Interviewer: The target is a thioredoxin from Flavobacteriia: MEEIRNLIYGDRPVLIDFYTDDCGPCKLLNQVLDELKAEVGDGIEIIRVDIDKEKLTTINFDSTYQIMGTPTMLLFKEGKLVWRYSGVLFKDDLLDRISPFVYETNNV

The starting design is a 74-residue minibinder: SRRRLERVLAAAINVFAGRPGSADELRRALVEELGLSRRLAERVVSAAEDAAREGPEAQRAVLEVIVELWRQRQ

The two are predicted to dock like this:
């Protein structure tokens, strides 16, 4: 519970996937997130929260960010919510959408 | 508004005690006294039902979450 908060205030972006076991789209997104992690590596922290098992954690996030259904992704950077999406995205589209927050950009 | 918090905490304690109908009472109190959405209230009730089976440490954690939800709405 508190460990997730510590990661959110850390140096890396944190993507949190709220899911359930009885959710087909959640299983598809989980595979996408495995592929994303393999590509991005240590540039992102990916946390998966089972909303039926981690109920207090889910309550804490729902009270602030409104977790209305599954799957729901929240992306945090330096303690702030910078991006969110409910539903499935495939890897290339997901990476395109979050890349501004994950990669350091040399804007010279 | 401390009085509203006390009503909700008492309702949660009744769930921990296993009183018939207490889950519905807690859900109503969370919505009516704290202004939670039905969705969020249902998550709290579900956590309280788990805590009733798990013991005092889990029950305390649920009460602390209820207090924090109340603080957010002050």
């Amino acid at each position: 519970m508190e460990e997730i908060r510590n990661l959110i205030y850390g140096d890396r972006p944190v993507l949190i996937d709220f899911y359930t076991d009885d959710c087909g789209p959640c299983k598809l997104l989980n595979q996408v997130l495995d592929e994303l992690k393999a590509e991005v590596g240590d540039g992102i922290e990916i946390i998966r929260v089972d909303i039926d098992k981690e109920k207090l954690t889910t309550i804490n996030f729902d009270s602030t960010y409104q977790i209305m259904g599954t799957p729901t992704m929240l992306l945090f950077k330096e303690g702030k919510l910078v991006w969110r999406y409910s539903g499935v995205l495939f890897k290339d589209d997901l990476l395109d959408r979050i890349s501004p927050f994950v990669y350091e950009t040399n804007n010279v | 508004s401390r009085r509203r918090l006390e009503r909700v905490l008492a309702a949660a304690i009744n769930v921990f005690a296993g009183r018939p109908g207490s889950a519905d009472e807690l859900r109503r109190a969370l919505v009516e006294e704290l202004g939670l959405s039905r969705r969020l209230a249902e998550r709290v009730v579900s956590a309280a039902e788990d805590a009733a089976r798990e013991g005092p440490e889990a029950q305390r954690a649920v009460l602390e979450v209820i207090v924090e939800l109340w603080r957010q709405r002050q």

Where do they meet?

Designer: On a helical stretch of the target from Lys55 to Thr64, and the loop carrying Ile67 and Met68. The site mixes hydrophobic Leu56 and Ile59 with charged Lys55 and Asp62, and the binder covers it with helices 3 and 4. Every structure here is predicted, and every verdict on binding is computed from those structures rather than measured.

Interviewer: What happens with the binder mutations Arg43 to Ala and Leu69 to Met?

Designer: Arg43, on helix 3, lies against the target's Thr58 and Ile59, forms a salt bridge with Asp62 and hydrogen-bonds to the Ile67 backbone. Leu69, on helix 4, also touches Ile59. The candidate ranks lower, so the starting design remains the current lead. No reliable binding pose emerges. Losing arginine's polar contacts is a plausible cause, though either mutation could contribute.

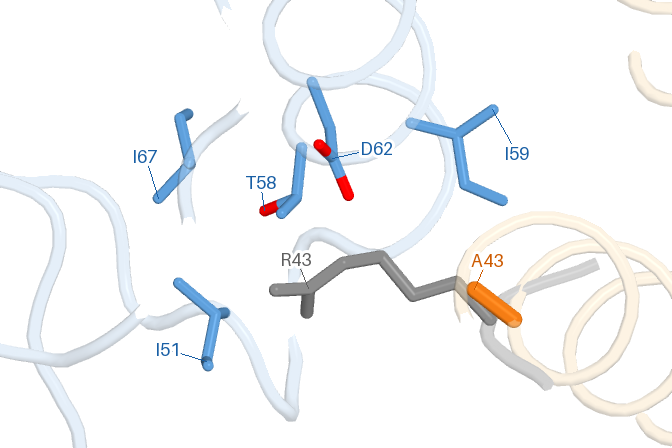
Arg43 to Ala, with the old side chain gray, the new one orange, and target residues including Ile59, Asp62 and Ile67 blue. Throughout, dashed lines are the polar contacts of just the one model drawn; the text follows the consensus of the predictions, so the two can differ.

Interviewer: And Leu9 to Arg?

Designer: Leu9 sits on helix 1, with no consistent target contact. Predicted binding is greatly improved, and this becomes the current lead. Arg9 makes no lasting contact either, so the contacts don't explain the gain.

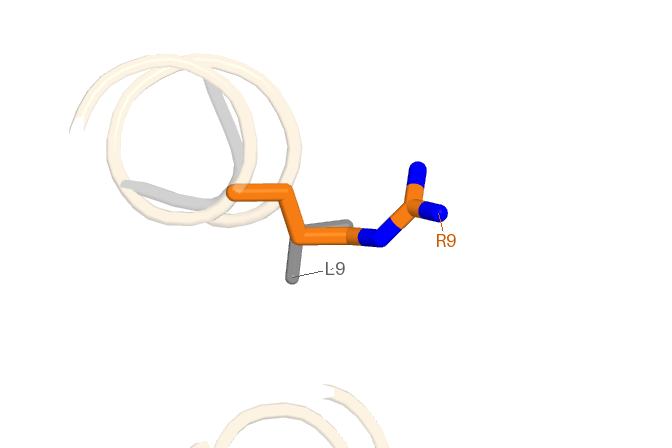
Leu9 to Arg, with no target residue near enough to draw.

Interviewer: What about Arg39 to Tyr?

Designer: Arg39, on helix 3, pairs with the target's Asp62, hydrogen-bonds to the Ile67 backbone and rests against Ile67 and Met68. The modelled interface deteriorates, and the mutation is dropped. Tyr39 holds no stable contact, probably because a neutral ring cannot replace a flexible, positively charged hydrogen-bond donor.

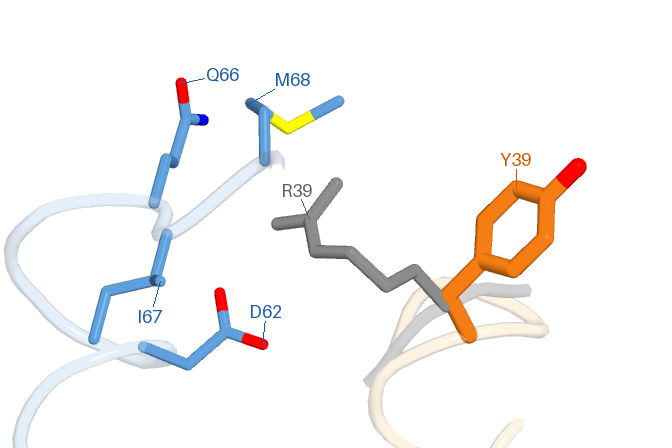
Arg39 to Tyr beside target Asp62, Ile67 and Met68.

Interviewer: How do Arg39 to Lys and Arg43 to Ile fare together?

Designer: Both arginines engage the target's Asp62 and Ile67 backbone. The pair is predicted to destabilize the complex severely, and the binder has no dependable placement. Lysine keeps the charge but lacks arginine's broad hydrogen-bonding group, while isoleucine has neither, so both losses may matter.

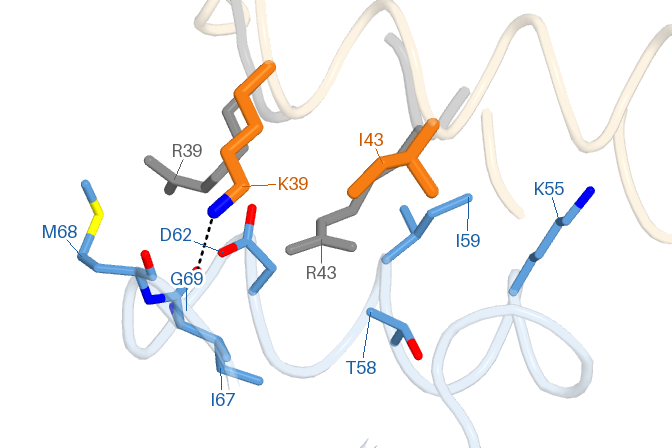
Arg39 to Lys and Arg43 to Ile near target Ile59, Asp62, Ile67 and Met68.

Interviewer: Ser46 to Trp with Asp50 to Tyr?

Designer: These helix 3 residues hold the target's Lys55, serine by a hydrogen bond and aspartate by packing and a salt bridge. This candidate ranks far lower. Its pose is uncertain, but the large aromatic rings may crowd a spot that accommodates small polar groups.

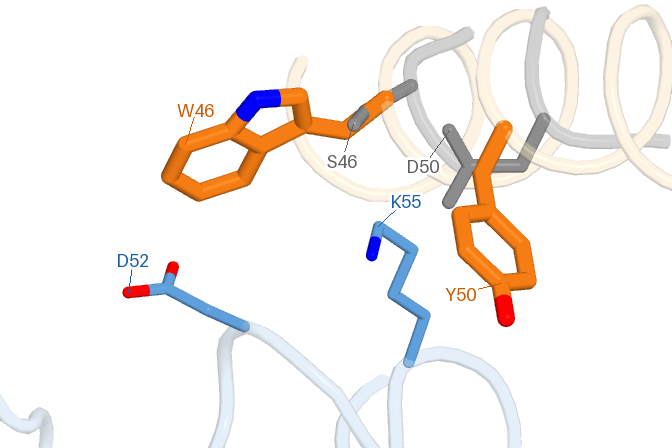
Ser46 to Trp and Asp50 to Tyr near target Asp52 and Lys55.

Interviewer: What do Leu40 to His and Gln72 to Thr do?

Designer: Leu40, on helix 3, nestles against the target's Ile59, Asp62 and Ser63, and Gln72, on helix 4, hydrogen-bonds to that serine. Predicted binding is sharply reduced, with no trustworthy pose. A polar ring may fit leucine's place poorly, and threonine may be too short to reach Ser63.

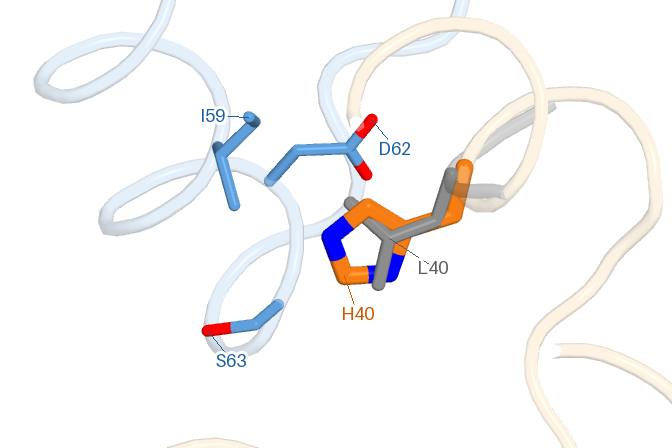
Leu40 to His, laid onto the earlier design's pose, with target Ile59, Asp62 and Ser63.

Interviewer: And Leu40 to Lys with Asp50 to Asn?

Designer: Leu40 supplies that packing around the target's Ile59, and Asp50 the salt bridge to its Lys55. The modelled interface deteriorates badly, leaving no clear docking arrangement. Lysine might seem a partner for Asp62, but putting a charge against Ile59 could be costly. Asparagine also gives up a charge, so the blame can't be assigned.

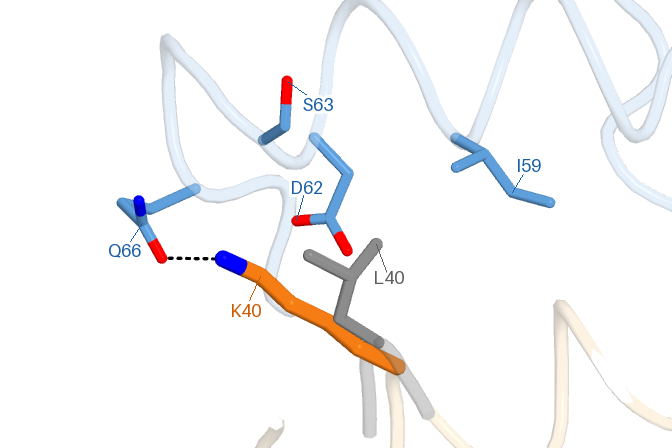
Leu40 to Lys near target Ile59, Asp62, Ser63 and Gln66.

Interviewer: Leu40 to Glu with Val65 to Ala?

Designer: Leu40 lies by the target's Ile59 and Asp62, while Val65, on helix 4, leans on its Leu56. These mutations are predicted to impair binding heavily. Glu40 brings negative charge close to Asp62, and Ala65 only grazes Leu56, although the binder's Ser46 gains packing against target Lys55. Repulsion and lost hydrophobic contact are likely contributors.

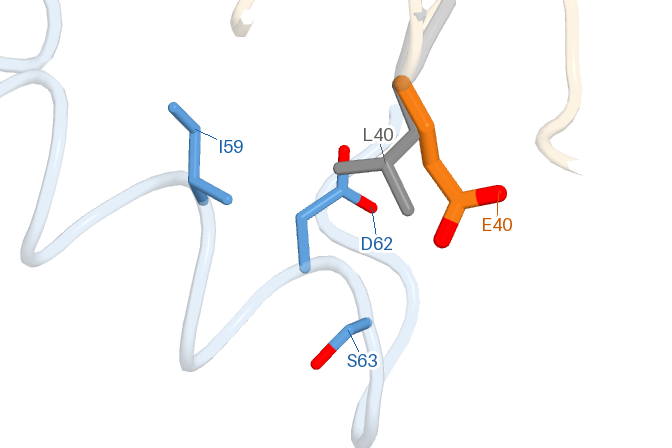
Leu40 to Glu beside target Ile59, Asp62 and Ser63.

Interviewer: What if Val65 to Ala accompanies Arg39 to Glu?

Designer: Val65 touches the target's Leu56, and Arg39 links its Asp62 and the neighbouring loop. The candidate ranks much lower, so the current lead still carries only Leu9 to Arg. No pose is convincing, but the charge reversal would plausibly turn attraction to Asp62 into repulsion.

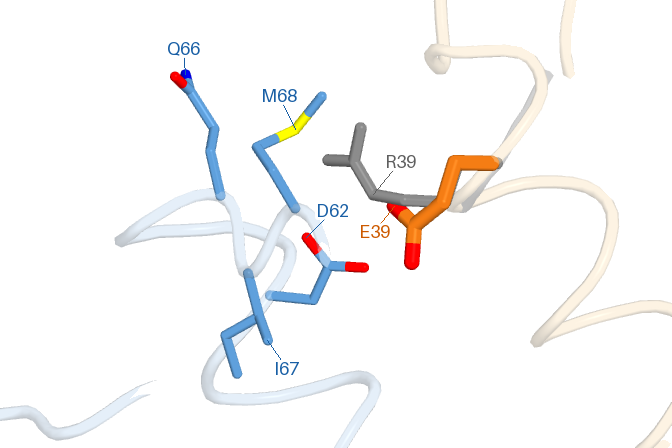
Arg39 to Glu near target Asp62, Ile67 and Met68.

Interviewer: How about Arg43 to Tyr and Gln72 to Met?

Designer: Arg43 bonds to the target's Asp62 and Ile67 backbone, and Gln72 to its Ser63. Predicted binding is greatly reduced. Tyr43 lies against target Ile51 and Ile59, Met72 meets Ser63, and the binder's Arg39 loses its packing with Ile67. Nonpolar contact apparently cannot make up for the lost salt bridge and hydrogen bonds.

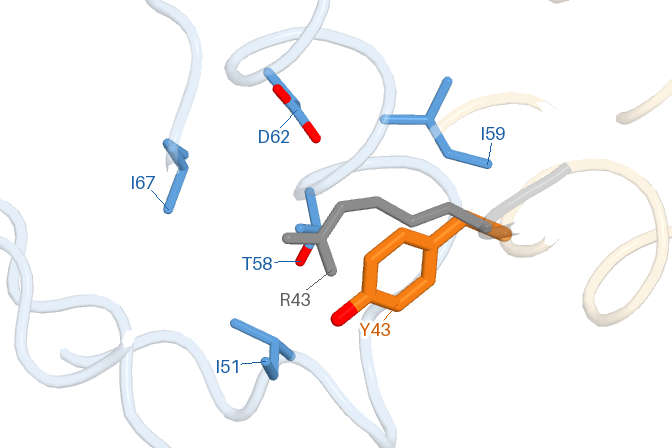
Arg43 to Tyr among target Ile51, Ile59, Asp62 and Ile67.

Interviewer: And Arg38 to Glu with Ala61 to Glu?

Designer: Arg38, on helix 3, has no persistent target contact, and Ala61, on helix 4, just brushes the target's Leu56. The modelled interface improves greatly, and both mutations join Arg9 in the current lead. Glu38 still has no regular partner and Glu61 only brushes Leu56, so the contacts reveal neither the reason nor which mutation matters.

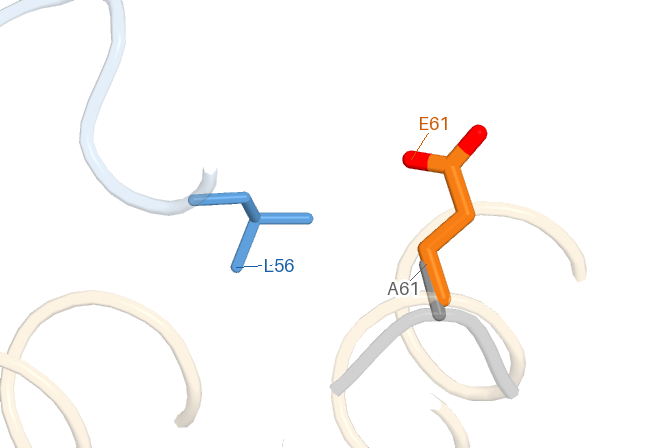
Ala61 to Glu beside target Leu56.

Interviewer: What comes of Ala47 to Tyr and Gln72 to Leu?

Designer: Ala47, on helix 3, lightly touches the target's Lys55, Leu56 and Ile59, while Gln72 hydrogen-bonds to its Ser63. This candidate ranks lower and is set aside. Tyr47 bonds to the target's Ile51 backbone and presses on Lys55, and Leu72 meets its Asn60. The binder's Glu61 gains a salt bridge to Lys55, its Val65 touches that lysine, and its Glu68 reaches Leu56. However, binder Leu40 and Arg43 lose their packing against Ile59, and Arg43 against Asp62. The new contacts seem to come at the expense of the central fit.

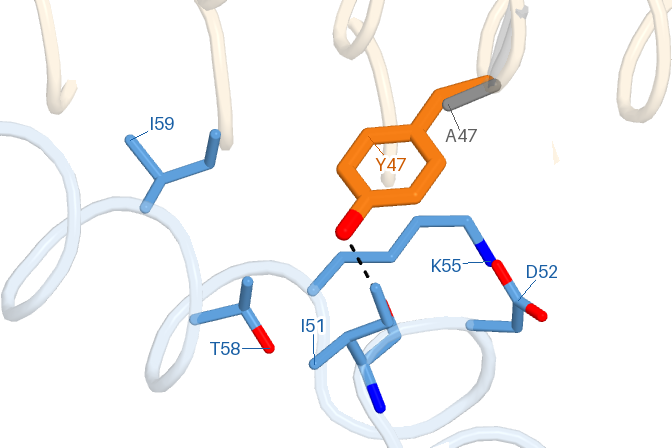
Ala47 to Tyr, with the old binder laid onto the new pose, near target Ile51, Lys55 and Ile59.

Interviewer: Glu68 to Arg?

Designer: Glu68, on helix 4, has no sustained target contact in the current lead. The mutation is predicted to impair binding, so the lead stands. Arg68 does gain a hydrogen bond to the target's Asn60, which leaves the decline unexplained.

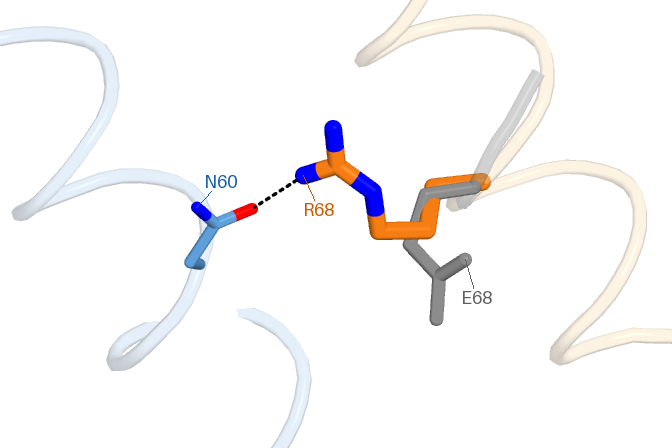
Glu68 to Arg beside target Asn60.

Interviewer: And Ile13 to Arg together with Glu68 to Arg?

Designer: Neither Ile13, on helix 1, nor Glu68 regularly touches the target. Predicted binding is improved, and both mutations enter the current lead. Arg13 makes no firm contact, and Arg68 merely skims the target's Asn60. Since Arg68 alone ranks lower, Arg13 appears to make the difference, though the contacts don't show how.

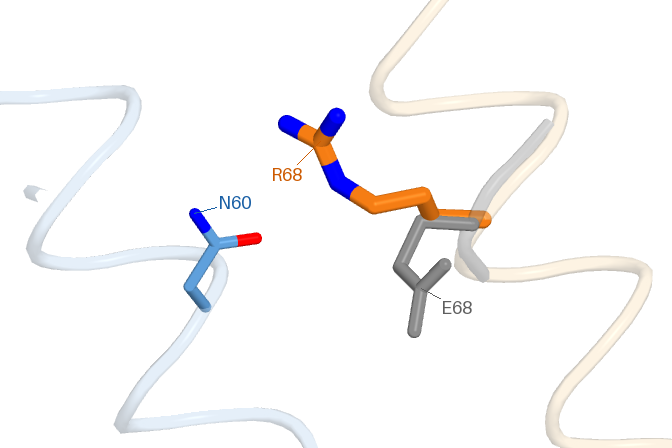
Glu68 to Arg in this candidate, with target Asn60.

Interviewer: What does Asp50 to Arg do?

Designer: Asp50 rests on the target's Lys55 and forms a salt bridge with it. Predicted binding is essentially unchanged, and Asp50 stays. Arg50 puts like charges close together but still lies against Lys55, and it hydrogen-bonds to the target backbone at Asp52 and Lys53. The binder's Ala47 also settles against Lys55. Those gains may offset the lost salt bridge.

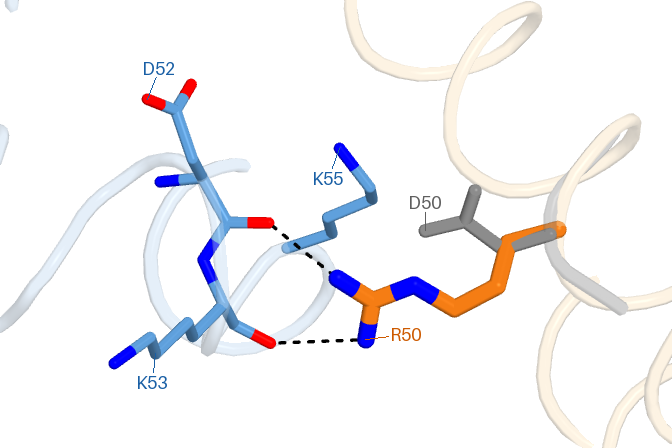
Asp50 to Arg near target Asp52, Lys53 and Lys55.

Interviewer: How does Arg39 to Leu fare?

Designer: Arg39 still engages the target's Asp62, Ile67 and Met68. The candidate ranks far lower. Leu39 keeps only the Met68 contact, and the binder's Arg43 loses its packing against Asp62. Together with the tyrosine result, this suggests that position 39 needs arginine's charge and hydrogen bonding as well as bulk.

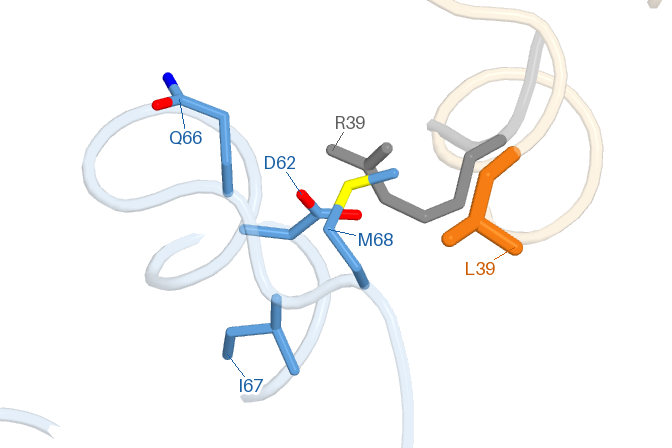
Arg39 to Leu beside target Asp62, Ile67 and Met68.

Interviewer: And Leu40 to Tyr?

Designer: Leu40 fits against the target's Ile59, Asp62 and Ser63. Tyrosine is predicted to destabilize the complex greatly. It still touches Ile59 and Asp62, while binder Ala47 gains contact with target Lys55, and binder Val65 with Ile59 and Asn60. But the binder's Arg39 loses its salt bridge, backbone hydrogen bond and Met68 contact. The larger ring probably shifts the fit enough to disengage that arginine.

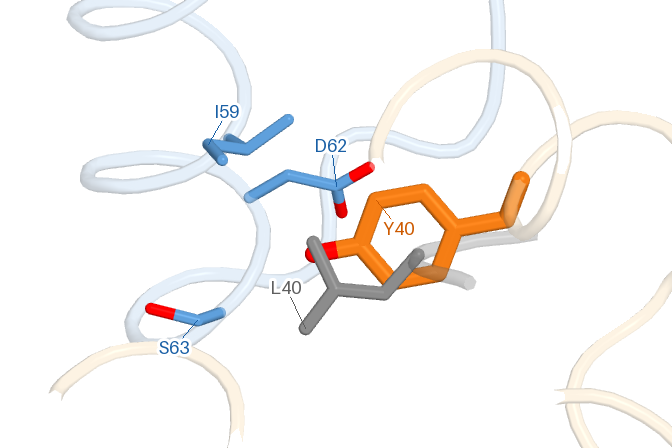
Leu40 to Tyr against target Ile59, Asp62 and Ser63.

Interviewer: What about Glu54 to Gly with Val65 to Ala?

Designer: Glu54, on helix 3, has no settled target contact, and Val65 rests on the target's Leu56. The candidate ranks about the same, and neither mutation is kept. Gly54 gains no contact, and Ala65 scarcely reaches Leu56. That packing seems dispensable, which points to Glu40 and Glu39 in the earlier Ala65 candidates, though the surrounding sequence differs.

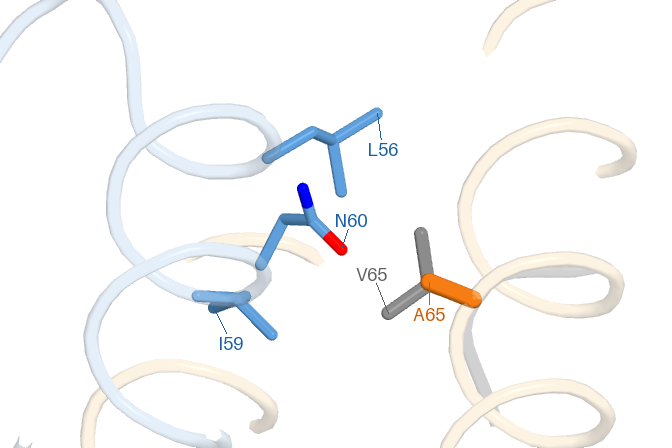
Val65 to Ala near target Leu56, Ile59 and Asn60.

Interviewer: Which design ranks highest overall?

Designer: The one carrying Leu9 to Arg, Ile13 to Arg, Arg38 to Glu, Ala61 to Glu and Glu68 to Arg: SRRRLERVRAAARNVFAGRPGSADELRRALVEELGLSERLAERVVSAAEDAAREGPEAQREVLEVIVRLWRQRQ

It ranks far higher than the start, and its interface is confidently predicted, yet its main contacts are the same.

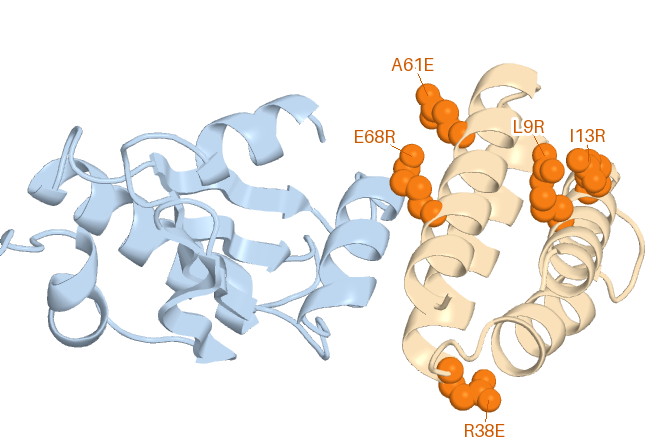
The final complex, with the target pale blue, the binder pale orange and side chains that differ from the start as orange spheres.

Interviewer: So what does this target want from a binder?

Designer: The predictions favor arginines at binder positions 39 and 43, each pairing with the target's Asp62 and hydrogen-bonding to its Ile67 backbone. The evidence is firmer for 39, since 43 only changes alongside other positions. They also favor a medium-sized aliphatic side chain, leucine, at 40, which joins the binder's Val44 and Leu69 around target Ile59.

At the edges, the favored design keeps Ser46 and Asp50 facing target Lys55, and Gln72 facing target Ser63. There is some latitude, since arginine at 50 is tolerated and alanine at 65 can be.

The models disfavor replacing either central arginine, putting charged or aromatic residues at 40, and the combinations that add bulky rings near target Lys55. Extra contacts are a poor trade when central ones are lost. The predicted gains come from charged residues outside or at the fringe of the interface, for reasons the contacts don't reveal, with the core left intact.